Nanobody design against a Holdemania DUF1492 domain-containing protein

The nanobody covered a mostly helical surface of the target, a DUF1492 domain-containing protein from Holdemania, where leucines, valines and a tyrosine lay among acidic and basic side chains. Every structure and binding effect described here came from computation, so each is a plausible estimate and none a measurement.

Target sequence, possibly one domain of the protein: MNKPLKCREQEGVIRYLTQCYRKSCQRLKLHRFLTPEKKQEHKDQQQCDELTVALYESALEAMPETYREIIVREFLDESADGWFYNYYTKSTFYRLRQRAIHEFMDCLNV

Starting nanobody: EVQLVESGGGVVQPGGSLRLSCVASRIFIILRDMAWYRQTPGNQRDWLATITSSGSTNYADSVKGRFTVSRDNAKNTVYLQMNSLRPEDTALYYCRDGLFGYWGQGTLVTVSS

Computed backbone of the complex, before any changes:
């Protein structure tokens, strides 16, 4: 019973990329307040953070809305425990969650 | 392209209320601070209010107690509730993102008796 890359491994990647996205947003927020000399000194980091933000948000934008909402609520909005019970059965949600994770990973390759 | 689209402006009598909306596209506001500004002809844009990504708010003294900024991350939207409007509140109102500083095109508020 050979399977492609496991959903558990993809979930770990999304969690890591989401953490990178959060950190990049935080650094870019602070970058605004640097002196011109400091902005030039940190130019490479700022450009990397801009790319990180653009790639993550482009992947979200490219996803079907239903899958995007699942990624946002499950990984970005950590206060949304049990949000799906008003919309889905548990078995349906779990299946959609796995497909949403796969779709997010696919959008990163484009 | 990134767009911030303000709406809800109009003509209102002094003492009236308006609620402005700013809908973002091609960016997501959930991790960003967002702000409202206004501009009268011949002047620079004046900061009015900021709402942080965590929901904390701060206001310019000229609007404190009368204006309330809020956000709805699921709708990718920021609001400005404007109460007790005065003729000096007449201006073009803009929202701005706190990460890259994108501006909207503005929505006109006119307060006249």
């Amino acid at each position: 019973m050979n399977k492609p890359l496991k959903c558990r491994e993809q979930e770990g990647v999304i969690r890591y990329l989401t953490q990178c996205y959060r950190k990049s947003c935080q650094r870019l927020k602070l970058h605004r307040f640097l002196t011109p000399e400091k902005k030039q000194e940190h130019k490479d980091q700022q450009q990397c953070d801009e790319l990180t933000v653009a790639l993550y948000e482009s992947a979200l934008e490219a996803m079907p809305e239903t899958y995007r909402e699942i990624i946002v609520r499950e990984f970005l909005d950590e206060s949304a425990d049990g949000w799906f019970y008003n919309y889905y059965t548990k078995s349906t949600f779990y299946r959609l969650r796995q497909r949403a994770i796969h779709e997010f990973m696919d959008c990163l390759n484009v | 392209e990134v767009q911030l689209v303000e709406s809800g402006g109009g003509v209102v009598q002094p003492g009236g209320s308006l609620r402005l909306s700013c809908v973002a596209s091609r960016i997501f506001i959930i991790l960003r601070d967002m702000a409202w500004y206004r501009q009268t002809p011949g002047n620079q844009r004046d900061w009015l209010a900021t709402i942080t990504s965590s929901g904390s708010t701060n206001y310019a003294d000229s609007v404190k107690g009368r204006f309330t900024v809020s956000r709805d991350n699921a709708k990718n939207t920021v609001y400005l509730q404007m109460n007790s409007l005065r003729p000096e509140d007449t201006a073009l109102y803009y929202c701005r993102d706190g990460l890259f500083g994108y501006w909207g095109q503005g929505t006109l508020v006119t307060v006249s008796s």

Residues are numbered sequentially along each chain, without an antibody scheme. At the start, the binder's CDR1 lay against target Tyr21, Arg22 and Cys25 and the stretch from Glu57 to Arg68, while CDR3 covered target Cys25, Leu28, Arg32, Glu50 and Val53. All mutations were in the binder, and each round was made from and compared with the best design so far, called the reference.

The first round combined Arg26→Ala and Ile27→Lys in CDR1, and was predicted to diminish binding. Both original residues had only grazed target Glu57, with Arg26 also near Glu61. The variant could not be placed reliably on the target. Such light contacts did not explain the loss, and the starting design remained the reference.

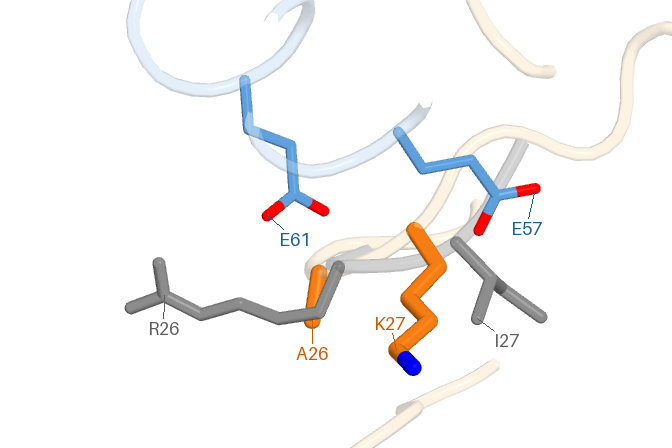
Arg26→Ala and Ile27→Lys near target Glu57 and Glu61, with old side chains gray, new ones orange and target residues blue. Throughout, dashed lines are the polar contacts of just the one model drawn; the text follows the consensus of the predictions, so the two can differ.

Round two made Ile30→Val in CDR1, and the predicted effect was strongly positive. Isoleucine had merely brushed target Val72, whereas valine rested against Val72, Leu76 and Asp77. The binder's framework also engaged, with Asn73 hydrogen bonding to target Asp77 and Ala74 touching Glu69, although binder Phe100 lost target Val53. Removing a methyl group may have let this side of the nanobody settle closer. The variant became the reference.

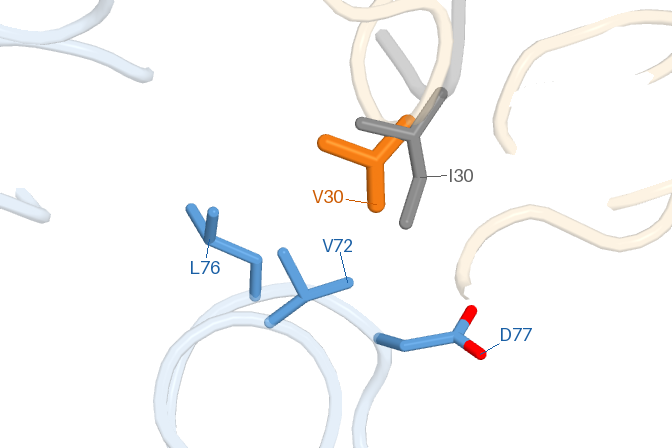
Ile30→Val with target Val72, Leu76 and Asp77.

Phe28→Leu and Asp33→Glu, paired in round three, were heavily disfavored by the calculation. In the reference, binder Phe28 lay against target Glu57, Leu60, Glu61 and Arg68, and binder Asp33 formed a salt bridge with target Lys29. No dependable binding mode emerged. Leucine lacks the broad ring, and glutamate carries its charge farther out, so either could have been responsible.

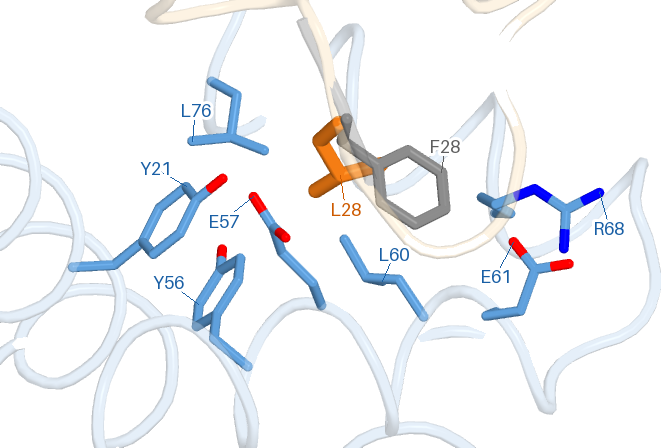
Phe28→Leu with target residues including Glu57, Leu60, Glu61 and Arg68.

Round four tried Phe28→Met with Arg96→Ser, which was predicted to diminish binding sharply. Serine removed a CDR3 positive charge that had sat close to target Arg32, but the complex became too uncertain to interpret. Flexible methionine may have been a poor substitute for a flat ring beside target Leu60, though the two mutations were not separated.

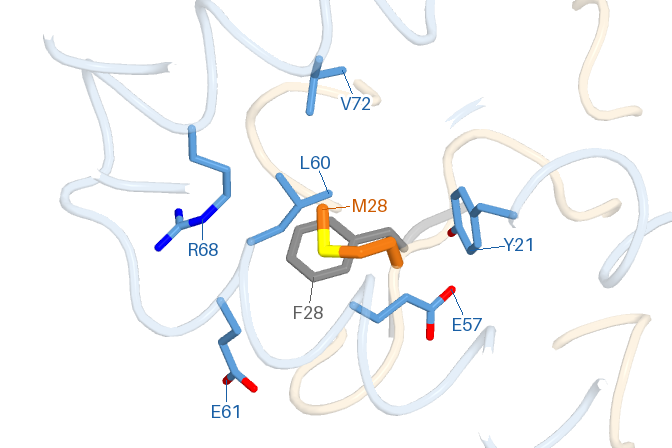
Phe28→Met with target residues including Glu57, Leu60, Glu61 and Arg68.

For Val30→Phe alone, in round five, the predicted effect was strongly negative. Valine's contacts with target Val72, Leu76 and Asp77 gave way to an unresolved placement. Since even isoleucine had fared worse than valine, the space probably could not accommodate a ring.

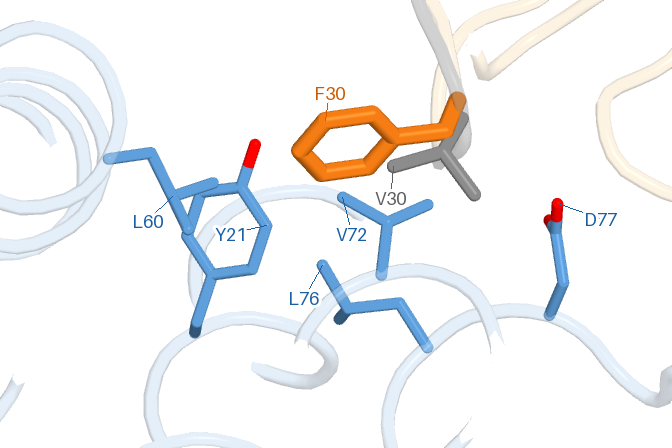
Val30→Phe with target residues including Val72, Leu76 and Asp77.

Round six brought together Phe28→His, Asp33→Glu and Phe100→Trp, and the calculation disfavored them by a wide margin. They put a more polar ring by target Leu60, lengthened the partner of target Lys29, and enlarged the CDR3 residue against target Leu28 and Glu50. With no trustworthy complex, the loss could not be assigned among them.

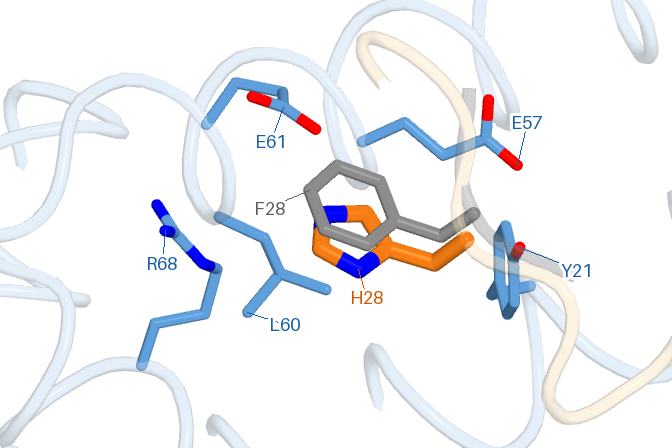
Phe28→His with target residues including Glu57, Leu60, Glu61 and Arg68.

In round seven, Leu31→Ile with Leu99→Phe was predicted to diminish binding greatly. Binder Leu31 had nestled against target Tyr21, Arg22, Cys25 and Leu76, and Leu99 against target Cys25, Leu28 and Lys29. The variant found no clear position. Both replacements were hydrophobic, suggesting that shape mattered in at least one of these sites.

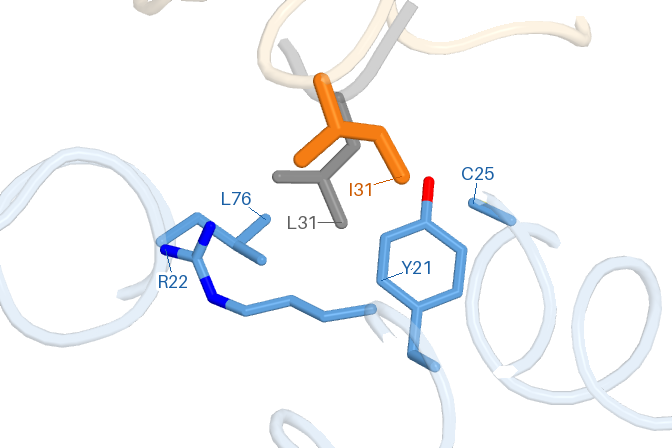
Leu31→Ile with target Tyr21, Arg22, Cys25 and Leu76.

Round eight paired Phe28→Asp with Leu99→Ile, to a strongly negative predicted effect. Again the binding mode was uncertain. Aspartate would have put a negative charge beside target Glu57 and Glu61 while abandoning the ring's hydrophobic contact, a likely cost. Isoleucine's own effect near target Cys25 and Leu28 remained unknown.

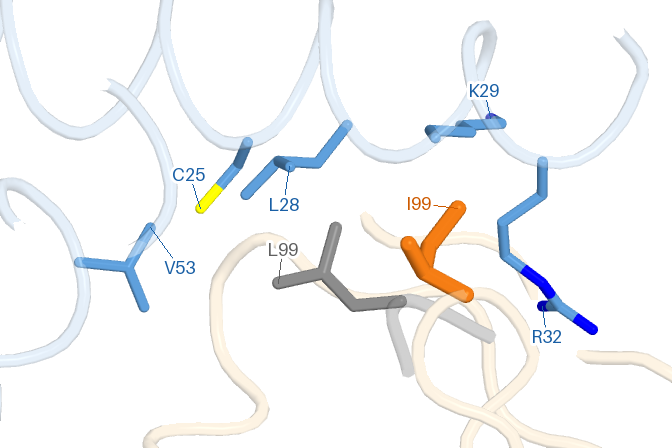
Leu99→Ile, laid onto the reference pose, with target Cys25, Leu28, Lys29, Arg32 and Val53.

The calculation strongly disfavored Leu31→Trp, the sole mutation of round nine. Tryptophan touched the same target residues as leucine had, Tyr21, Arg22, Cys25 and Leu76. Elsewhere, binder Arg26 gained contact with target Glu61 and binder Ala74 lost Glu69. These small shifts did not explain so large a drop, though the double ring may have fitted awkwardly.

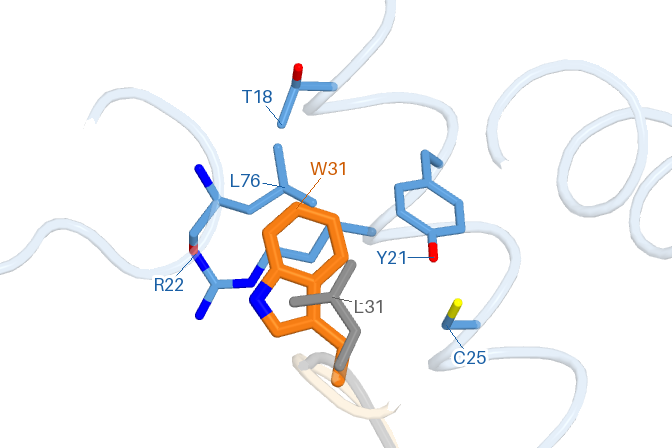
Leu31→Trp with target Thr18, Tyr21, Arg22, Cys25 and Leu76.

Round ten introduced Arg26→Lys, Leu31→Tyr and Leu99→Met, together predicted to boost binding. Lysine lay against target Glu61, which arginine had only skimmed. Tyrosine kept leucine's neighbors and added a hydrogen bond to the backbone of target Leu76. Methionine held target Cys25 and Leu28 but not Lys29, and binder Val30 lost target Asp77. The new hydrogen bond was a plausible contributor, but no mutation was tested alone. All three entered the reference.

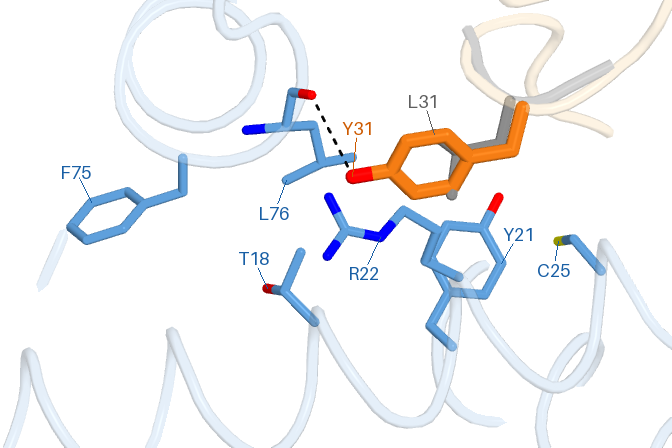
Leu31→Tyr with target residues including Tyr21, Arg22, Cys25 and Leu76.

Ile27→Arg, Tyr31→Asn and Asp33→Tyr followed in round eleven, and their predicted effect was severely negative. No credible complex was obtained. Asparagine was probably too short to span tyrosine's site from target Cys25 to Leu76, and tyrosine at binder position 33 could not form a salt bridge with target Lys29. Arginine's role near target Glu57 was unclear.

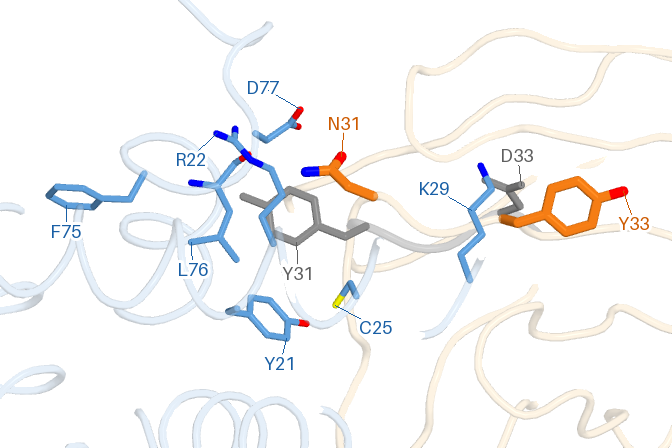
Tyr31→Asn and Asp33→Tyr, laid onto the reference pose, with target residues including Tyr21, Cys25, Lys29 and Leu76.

In round twelve, Ile27→Phe with Val30→Gly was predicted to diminish binding substantially. The variant's placement was unreliable. Glycine removed the side chain that had rested on target Leu76 and may have loosened CDR1, while phenylalanine added bulk at a position only lightly touching target Glu57.

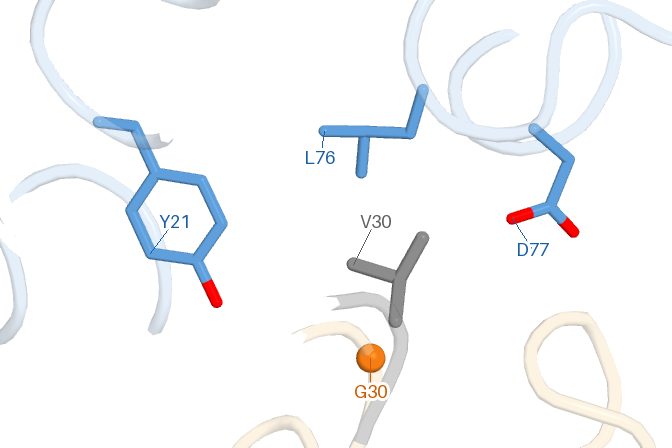
Val30→Gly with target Tyr21, Leu76 and Asp77.

Round thirteen tested Asp33→Gln by itself, and it was strongly disfavored by the calculation. The salt bridge to target Lys29 was no longer possible, and no stable arrangement was identified. Glutamine is both neutral and longer, so aspartate's charge, its short reach or both appeared to matter.

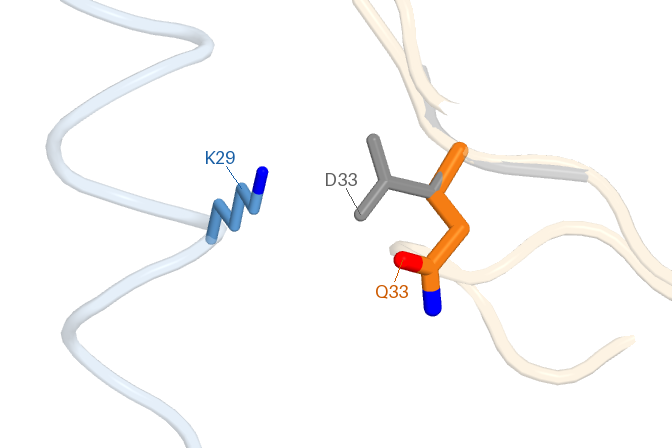
Asp33→Gln, laid onto the reference pose, with target Lys29.

The CDR3 mutations Gly98→Glu and Gly101→Leu, in round fourteen, were favored by the calculation. Position 98 kept its backbone hydrogen bond to target Arg32, and Leu101 leaned on that same arginine, where glycine had made no consistent contact. Leucine may have covered the arginine's aliphatic stem while glutamate offered a complementary charge nearby, although no salt bridge appeared. Both were carried into the reference, their separate contributions unknown.

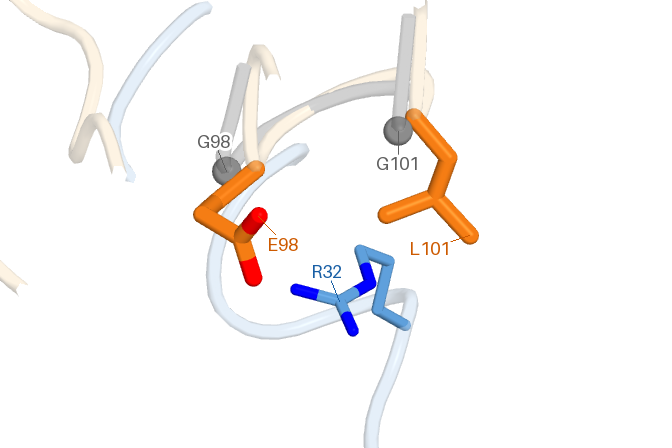
Gly98→Glu and Gly101→Leu with target Arg32.

Round fifteen combined Asp33→Phe and Glu98→Thr, with a large negative predicted effect. The mutations withdrew the acidic groups near target Lys29 and Arg32, and the complex was left poorly defined. Given the glutamine result, losing binder Asp33 could have been sufficient.

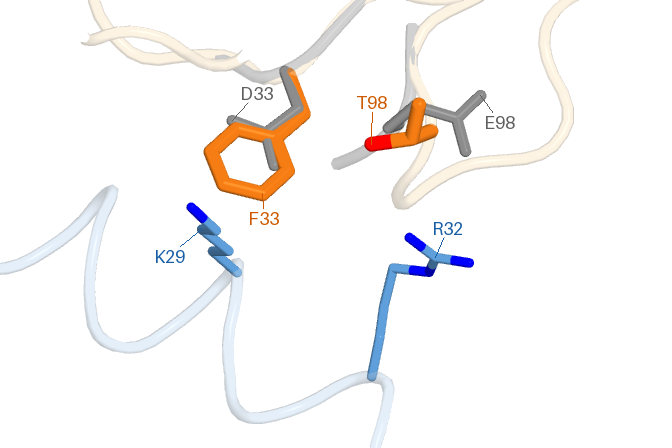
Asp33→Phe and Glu98→Thr, laid onto the reference pose, with target Lys29 and Arg32.

With Phe100→Leu in round sixteen, predicted binding was essentially unchanged. Leucine kept contact with target Glu50 but lost target Leu28, while binder Glu98 gained a salt bridge to target Arg32. These changes may have offset each other. The reference kept phenylalanine.

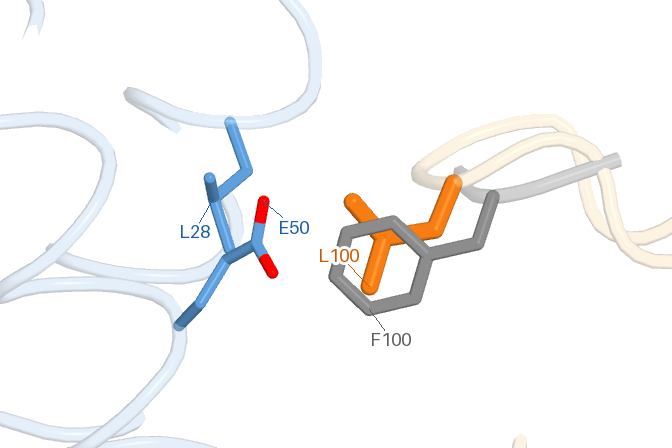
Phe100→Leu with target Leu28 and Glu50.

Ile27→Tyr and Val30→Glu, in round seventeen, were predicted to diminish binding steeply. The calculation could not settle on a placement. Glutamate would have brought a charge against hydrophobic target Leu76 and near acidic Asp77, probably a poor match, but the added ring near target Glu57 could also have contributed.

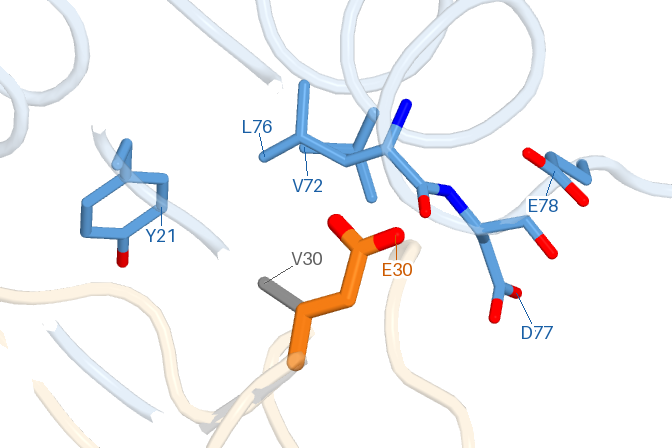
Val30→Glu, laid onto the reference pose, with target residues including Val72, Leu76, Asp77 and Glu78.

Round eighteen made Ile27→Val and Arg96→Ser, and the predicted effect was negative. Valine, like isoleucine, just grazed target Glu57, and serine removed the like charge near target Arg32. Binder Ala74, Glu98 and Met99 gained contacts with target Glu69, Lys29 and Arg32, respectively. However, target Glu57 lost both its backbone hydrogen bond with binder Phe28 and its salt bridge with binder Arg32, and binder Asp33 lay less snugly against target Lys29. Those losses presumably outweighed any relief from repulsion.

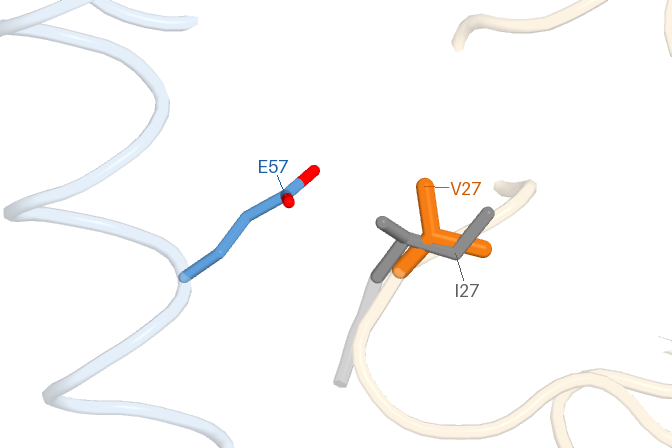
Ile27→Val with target Glu57.

The best design was therefore the reference from round fourteen, carrying Arg26→Lys, Ile30→Val, Leu31→Tyr, Gly98→Glu, Leu99→Met and Gly101→Leu. It was predicted to bind far better than the start, with a confidently modelled interface.

Final nanobody: EVQLVESGGGVVQPGGSLRLSCVASKIFIVYRDMAWYRQTPGNQRDWLATITSSGSTNYADSVKGRFTVSRDNAKNTVYLQMNSLRPEDTALYYCRDEMFLYWGQGTLVTVSS

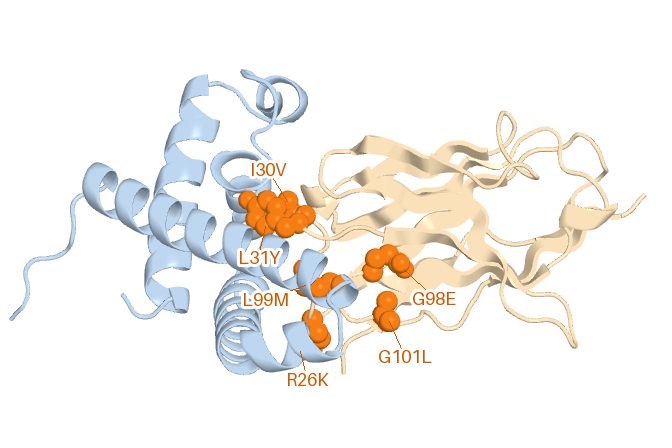
The final complex, with the target pale blue, the binder pale orange and side chains differing from the start as orange spheres.

For this target, the predictions favored a closely fitted CDR1. The clearest preferences were small, hydrophobic Val30 against target Leu76 and short, acidic Asp33 opposite target Lys29. They also favored designs keeping the Phe28 ring by target Leu60, Tyr31 reaching from target Cys25 to the Leu76 backbone, and binder Arg32 paired with target Glu57, though these rested on combined mutations or contacts alone. Lys26 by target Glu61 and framework Asn73 by target Asp77 lined the edges.

In CDR3, the predictions favored hydrophobic Met99 over target Cys25 and Leu28, with Glu98 and Leu101 together at target Arg32, while position 100 accepted phenylalanine or leucine. They argued against added bulk at binder position 30, tryptophan at 31 and loss of aspartate at 33. Every variant replacing Ile27, Phe28 or Arg96 also fared worse, always alongside other mutations, so neither a faint contact nor an apparent charge clash was a dependable sign that a residue could be spared.